User: The target is the lysidine-tRNA(Ile) synthetase C-terminal domain-containing protein from Chloroflexota, possibly just one domain of it. What is its binding site like?

Target: MPQLAKGGKWVFGWTVVGPDGVAPIPPAAFDEYGFQPGEPVIFLRGSKRSGGAGVARRETLNWCRVPLFKRAFGESVIDKNRRVIFPPRAGFREGERLLVVRGSGWALGFVQRGPIYEEALRHPELEVFSA

Starting antibody Fv: VH: QVQLVQSGAEVKKPGSSVKVSCKASGYIYPEAIYHWVRQAPGQGLEWIGYIDTLDDDTEYNQKFKDKATITADESTNTAYMELSSLRSEDTAVYYCARVEGYDEYWGQGTLVTVSS VL: DIQMTQSPSTLSASVGDRVTITCSASSSLYTAHWYQQKPGKAPKLLIYTTSKRASGVPARFSGSGSGTEFTLTISSLQPDDFATYYCHQQDSLPFTFGQGTKVEVK

Predicted structure:
Amino acid sequence: MPQLAKGGKWVFGWTVVGPDGVAPIPPAAFDEYGFQPGEPVIFLRGSKRSGGAGVARRETLNWCRVPLFKRAFGESVIDKNRRVIFPPRAGFREGERLLVVRGSGWALGFVQRGPIYEEALRHPELEVFSA
Amino acid sequence: QVQLVQSGAEVKKPGSSVKVSCKASGYIYPEAIYHWVRQAPGQGLEWIGYIDTLDDDTEYNQKFKDKATITADESTNTAYMELSSLRSEDTAVYYCARVEGYDEYWGQGTLVTVSS
Amino acid sequence: DIQMTQSPSTLSASVGDRVTITCSASSSLYTAHWYQQKPGKAPKLLIYTTSKRASGVPARFSGSGSGTEFTLTISSLQPDDFATYYCHQQDSLPFTFGQGTKVEVK
Repeated sequence: MPQLAKGGKWVFGWTVVGPDGVAPIPPAAFDEYGFQPGEPVIFLRGSKRSGGAGVARRETLNWCRVPLFKRAFGESVIDKNRRVIFPPRAGFREGERLLVVRGSGWALGFVQRGPIYEEALRHPELEVFSA
Repeated sequence: QVQLVQSGAEVKKPGSSVKVSCKASGYIYPEAIYHWVRQAPGQGLEWIGYIDTLDDDTEYNQKFKDKATITADESTNTAYMELSSLRSEDTAVYYCARVEGYDEYWGQGTLVTVSS
Repeated sequence: DIQMTQSPSTLSASVGDRVTITCSASSSLYTAHWYQQKPGKAPKLLIYTTSKRASGVPARFSGSGSGTEFTLTISSLQPDDFATYYCHQQDSLPFTFGQGTKVEVK
């Protein structure tokens, strides 16, 4: 799992948004962030620069000591195929590629644009996950 | 192992300002929340504010809103706090704390002494 | 502002004692947190989210409570546990600490 820029986010790979907002979570990210099928997750807004969304376990918001509630905009559950369903408010289009990154210890990052996204485009070796 | 190293102790005159730095190393999560907390001599802990490095979002204890300015440099993973219009009651140890989800790391503290 | 009031302010105890510190909040909280601080050192997170031990914290430390009343318990005090303990809330801005409870040798 490469870190594509010094001091920056580590990259799990790409996910492709499928019909109705479904997107697979890369297995390494799924394991690192402790997701489980059927588990409630909360969507957090992405940064102005990178767009996208963060996905955190609902348990994280209940127990975490950071002010995540300012960023929350929706919720869903992880399905039995390790996929998340982004709500329409996330603004992702079917077929859109999101860069899946380690950004924080509380939320898996799905980046829509910005410097790390552009750098990742120069790395064809990065794995692409699709439904 | 995550470590936070703060800038050294300062002796300042009333009316001046000071900028304290807090540099993180050994982290695996570049995104974090940095809190600033102060402790006057012989006193308890008092929360000053935080910065969320995602969009440099800050929140301040209203008591410190005109006293403290919290910033961060994501490229160096360093948080800063500037205190302005220093008064003798601002004499305290100032701590930074970096939160990475469930884990929390503290700097060693920076003594700021304000005396006439 | 949510005021956190600890009791007692100072506690004299011997190694092996069961120590209980209470924290009363002026408004209902979802959770409270506990910190330990030794002289000349930074605070250390001990208990987060009312009852979860932080990494590396011995099992003799436990936390409980809900609403406005929260408790830190040390089941068998050790020499390393003589310190000042603070409760803390992050449910509502501004985040606040209790005034502290100094646990000192009897």

Reply: It combines basic residues, including R45, K48, R65, K70 and R71, with a hydrophobic patch around W63, V66, P67 and W106. Numbering is sequential along each chain; H: and L: mark the antibody's heavy and light chains, and unprefixed residues are the target's. Every structure and outcome here is computed, with no binding measurements behind it.

User: The first step is H:I33->S, in CDR-H1, where isoleucine rests against V66, P67 and W106. What happens?

Reply: The variant is a far poorer predicted binder. Serine only grazes W106 and is probably too small and polar to cover this patch.

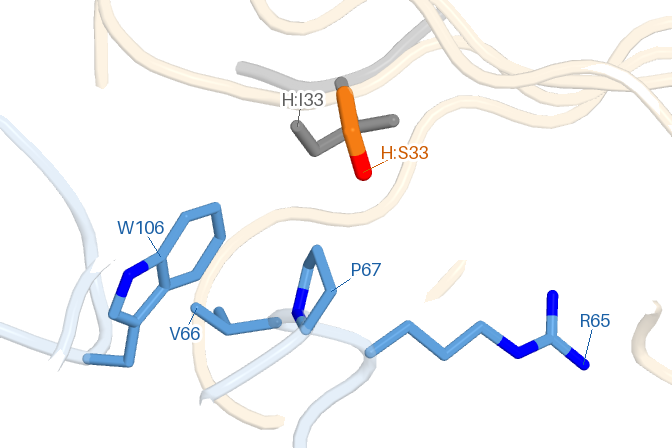
H:I33->S near R65, V66, P67 and W106, with the old side chain gray, the new one orange and target residues blue. Throughout, dashed lines are the polar contacts of just the one model drawn; the text follows the consensus of the predictions, so the two can differ.

User: H:D55 in CDR-H2 forms a salt bridge with R45, touches S47 and K48, and hydrogen-bonds to the K48 backbone. What about H:D55->W?

Reply: It ranks far lower, with no reliable binding arrangement. A bulky, neutral ring presumably cannot replace a compact acid in these basic surroundings.

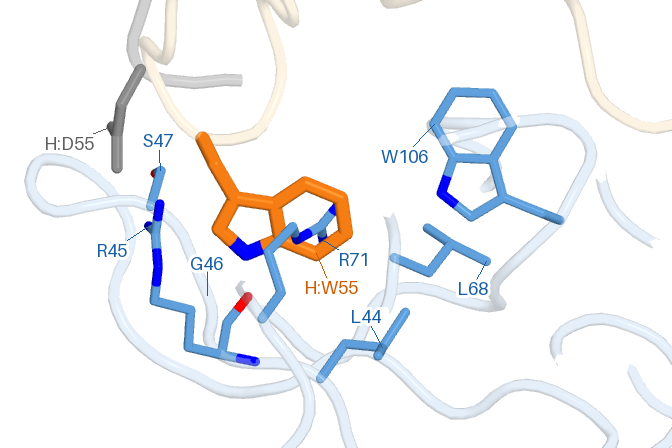
H:D55->W laid onto the earlier pose, near R45, S47 and R71.

User: And H:G101->E? This CDR-H3 glycine just brushes C64, R65, G105 and W106.

Reply: The swap is predicted to be severely damaging. No convincing complex emerges, perhaps because there is little room for a side chain.

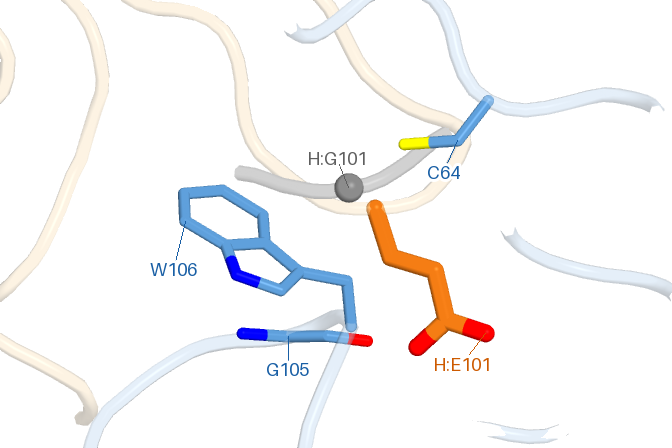
H:G101->E laid onto the earlier pose, beside C64, G105 and W106.

User: L:Q90 in CDR-L3 makes only glancing contact with R65. How does L:Q90->S fare?

Reply: It is predicted to be tolerated, scoring about level, and is not kept. Serine also skims R65, suggesting that the glutamine contributes little here.

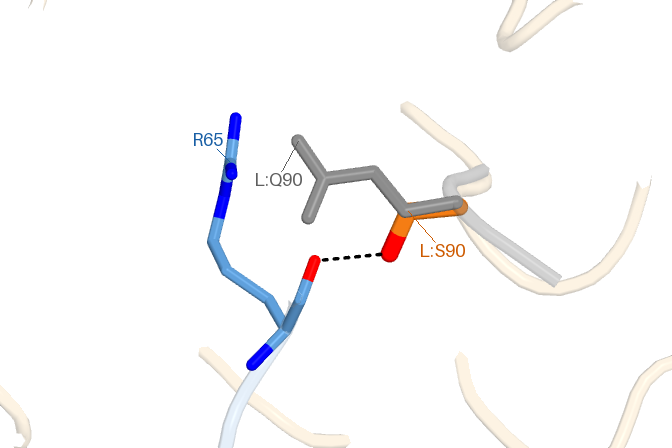
L:Q90->S beside R65.

User: H:Y102 in CDR-H3 lies against T60 and W63, with hydrogen bonds to T60 and, through its backbone, R65. What does H:Y102->N do?

Reply: It is expected to enhance affinity and becomes the working design. Asparagine hardly reaches W63, and a hydrogen bond from H:Y50 to K70 disappears, so the contacts do not explain the gain.

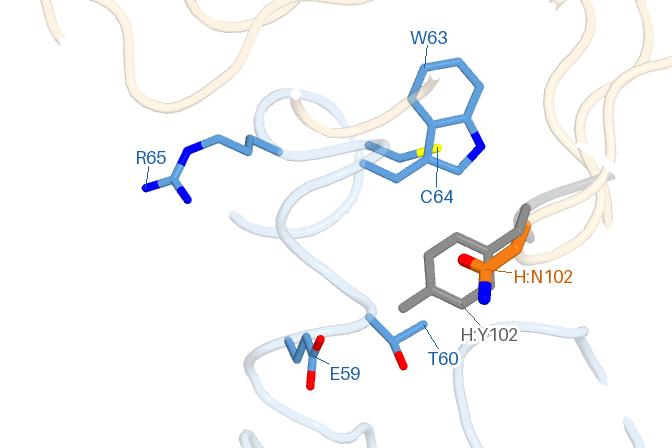
H:Y102->N near the target's T60, W63 and R65.

User: Building on that, what about H:Y29->R? This CDR-H1 tyrosine lies across R102, S104 and G105.

Reply: It scores far below the working design, and its placement on the target is uncertain. Arginine lacks the ring and may be repelled by R102.

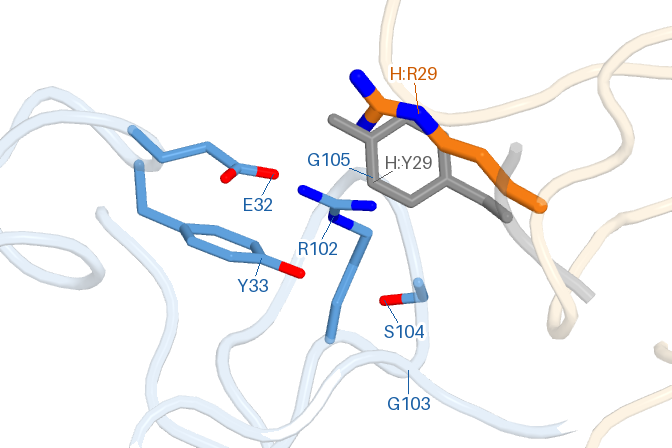
H:Y29->R laid onto the earlier pose, near R102, S104 and G105.

User: H:E59 in CDR-H2 makes a salt bridge with K70. How does H:E59->W compare?

Reply: It is a poorer predicted binder. Tryptophan leans on K70 but cannot pair with its charge, and H:D57 also loses a salt bridge to that lysine. K70 seems to prefer acidic partners.

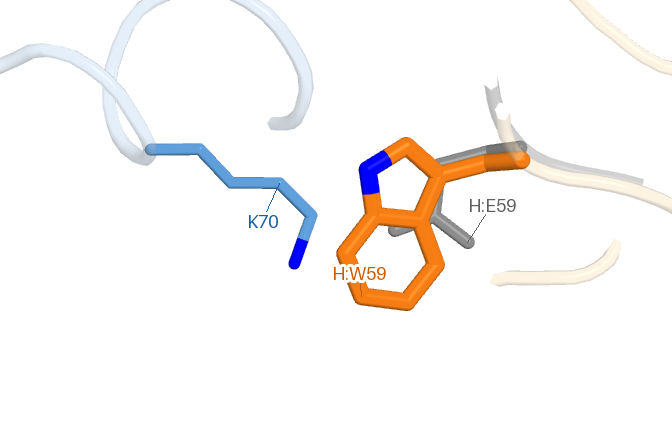
H:E59->W beside K70.

User: H:D56, also in CDR-H2, has no lasting contact with the target. What comes of H:D56->G?

Reply: This swap is predicted to be advantageous and joins H:Y102->N in the working design. Glycine makes no stable contact either, but H:V99 now meets C64. Added backbone freedom may help the loop settle, though that is conjecture.

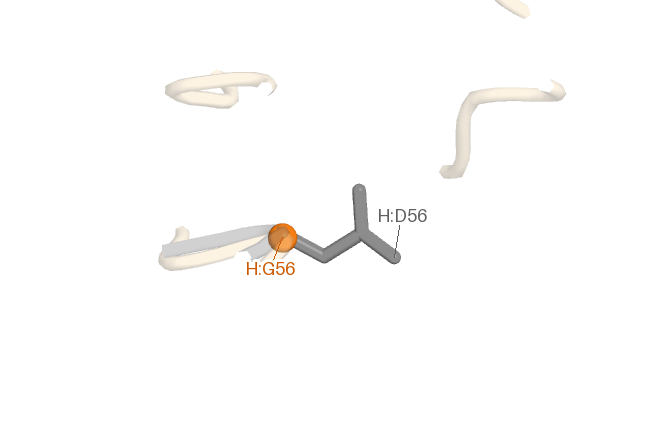
H:D56->G, with no target residue near enough to draw.

User: And H:P30->R, where the CDR-H1 proline sits against G103?

Reply: Expected affinity falls sharply. Arginine finds no consistent partner, and neighboring H:E31 loses its backbone hydrogen bond to G103 and its packing against G103 and S104. Proline's rigidity probably holds this stretch in place.

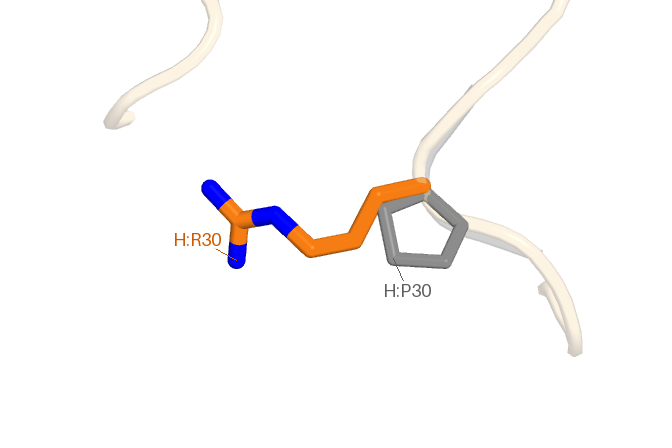
H:P30->R, with the old binder laid onto the new pose and no target residue near enough to draw.

User: The H:G101 backbone now hydrogen-bonds to W106. What is the result of H:G101->Y?

Reply: The variant ranks much lower. Tyrosine presses on T60 and C64 and forms a backbone hydrogen bond with R65, but the antibody shifts and H:I33 leaves C64 and W106. Accommodating the ring apparently disturbs the surrounding fit.

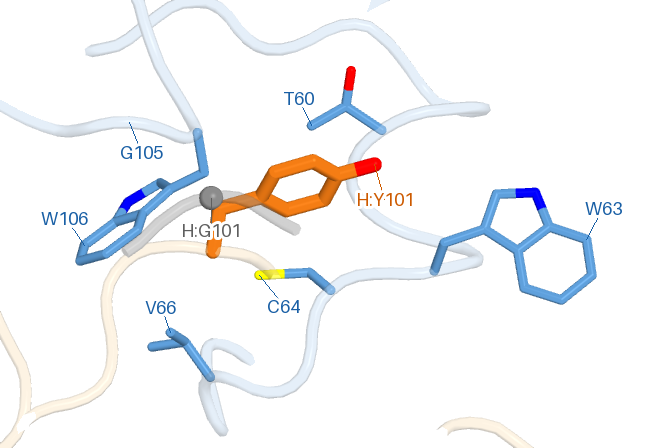
H:G101->Y among T60, W63, C64, V66, G105 and W106.

User: How about H:Y29->F, at the tyrosine covering R102, S104 and G105?

Reply: It is predicted to be highly damaging. Phenylalanine keeps R102 and S104 but loses G105, while H:E31 stops packing against G103 and S104. The hydroxyl may help position the loop, although no specific hydrogen bond accounts for this.

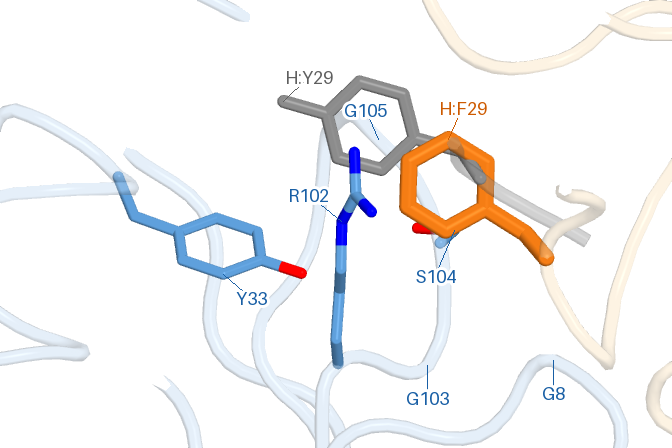
H:Y29->F near R102, G103, S104 and G105.

User: L:D91 in CDR-L3 lightly brushes R65 and V66. What does L:D91->S bring?

Reply: It scores well below the working design, a large drop. Serine has no persistent target contact. Such faint contacts hardly explain the loss, though longer-range attraction to R65 may matter.

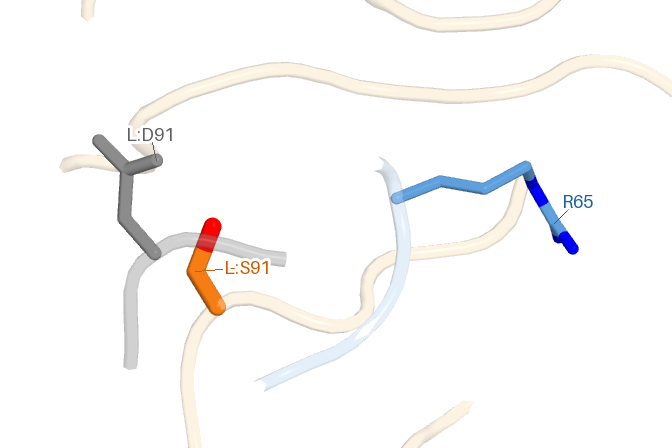
L:D91->S near R65.

User: H:L54 in CDR-H2 nestles against S47 and R71. And with H:L54->I?

Reply: Predicted affinity is essentially unchanged, so leucine stays. Isoleucine touches the same two residues, suggesting that either branched hydrophobic side chain fits.

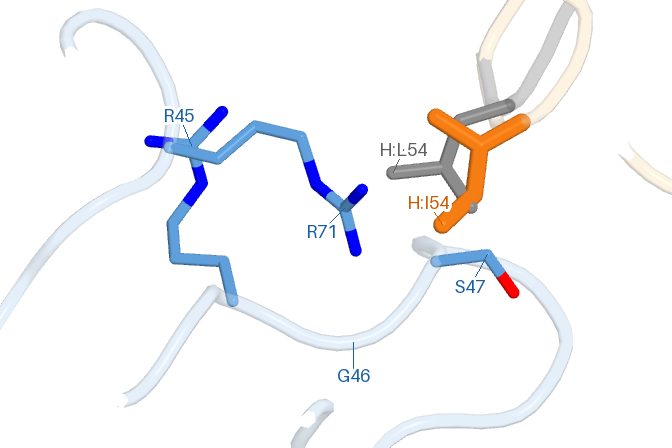
H:L54->I beside R45, G46, S47 and R71.

User: What about H:I33->Y, with the isoleucine now contacting C64, P67 and W106?

Reply: It is expected to reduce affinity greatly. Tyrosine keeps P67 and W106 and trades C64 for V66, but H:D55 loses its hold on S47 and K48. Taken with the serine result, this suggests a space suited to a medium-sized hydrophobic residue.

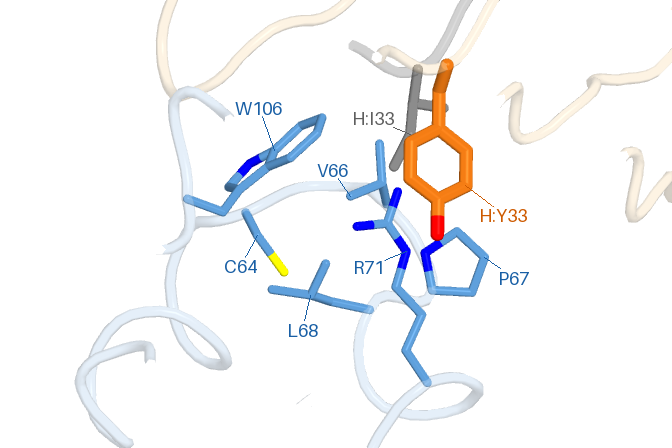
H:I33->Y near C64, V66, P67 and W106.

User: H:D52 in CDR-H2 is only marginally in contact with P67 and R71. How does H:D52->Y do?

Reply: It ranks higher and is carried into the working design. The ring fits against L68, R71 and W106, probably covering hydrophobic surface that aspartate leaves open. H:D55 and H:D57 both gain salt bridges to R71, while H:D57 gives up K70.

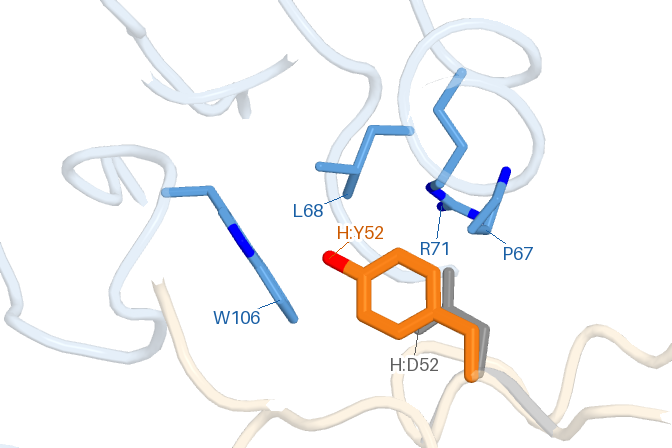
H:D52->Y among P67, L68, R71 and W106.

User: H:Y29 still rests on R102, S104 and G105. What happens with H:Y29->T?

Reply: The result is a poorer predicted binder. Threonine keeps no regular target contact and is likely too short. Tyrosine seems to supply both reach and a polar tip, but the contacts do not explain why threonine costs less than phenylalanine does in its own comparison.

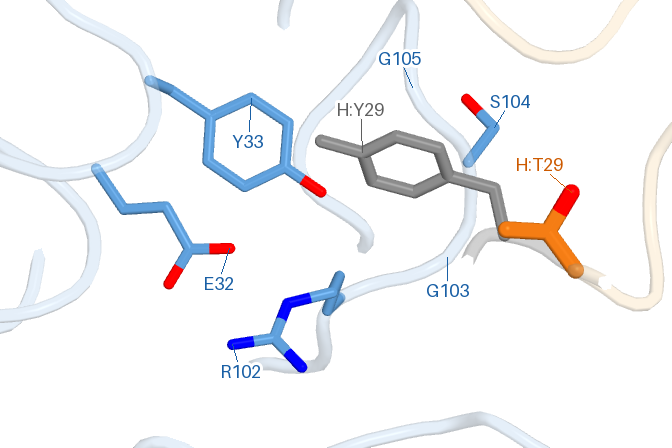
H:Y29->T near R102, S104 and G105.

User: With H:Y52 present and the H:G101 backbone bonded to W106, how does H:G101->Y fare?

Reply: It again scores far below the working design. Tyrosine contacts T60 and G105, and its backbone hydrogen-bonds to W63 and W106, so lost bonds are not an evident cause. Along with the glutamate result, this suggests that the loop needs glycine's small size or flexibility.

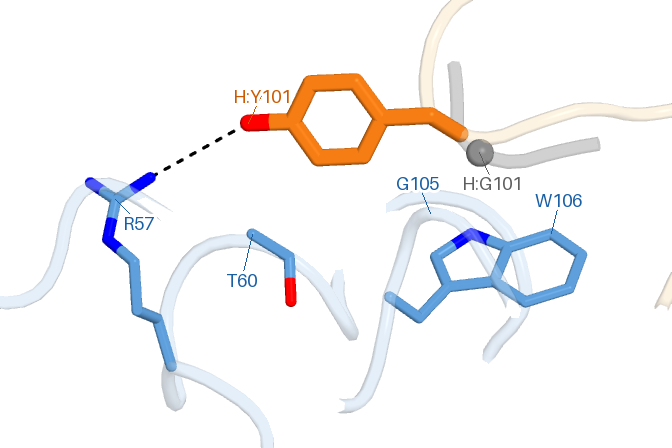
H:G101->Y near R57, T60, G105 and W106.

User: Which design comes out best overall?

Reply: The one carrying H:D52->Y/H:D56->G/H:Y102->N. It is a far better predicted binder than the start, with a confidently modelled interface.

Its sequence: VH: QVQLVQSGAEVKKPGSSVKVSCKASGYIYPEAIYHWVRQAPGQGLEWIGYIYTLDGDTEYNQKFKDKATITADESTNTAYMELSSLRSEDTAVYYCARVEGNDEYWGQGTLVTVSS VL: DIQMTQSPSTLSASVGDRVTITCSASSSLYTAHWYQQKPGKAPKLLIYTTSKRASGVPARFSGSGSGTEFTLTISSLQPDDFATYYCHQQDSLPFTFGQGTKVEVK

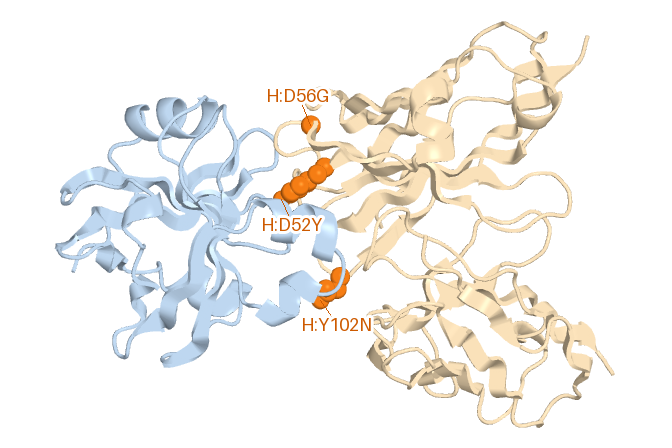
The whole final complex, with the target pale blue, the binder pale orange and side chains that differ from the start as orange spheres.

User: So what does this target want from a binder?

Reply: The predictions favor well-fitted hydrophobic side chains around W106: isoleucine at H:33, which also meets C64 and P67, and tyrosine at H:52, which reaches L68 and R71. Leucine or isoleucine serves at H:54. Along the target's R102 to G105 stretch, they favor H:Y29 with its hydroxyl and the rigid H:P30, next to the backbone hydrogen bond from H:E31.

The basic residues appear to want acids, with H:D55 and H:D57 pairing with R71 and H:E59 with K70. L:D91 is also worth keeping, for less clear reasons. In the final model, H:V99, L:H33, L:L45 and L:Y48 surround W63, while L:L93 and L:F95 cover V66, though no swap tests these.

Glycine is favored at H:56 and H:101, and asparagine over tyrosine at H:102. The predictions argue against bulk at H:101, a much smaller or larger residue at H:33, arginine at H:29 or H:30, and tryptophan in place of the acids at H:55 and H:59.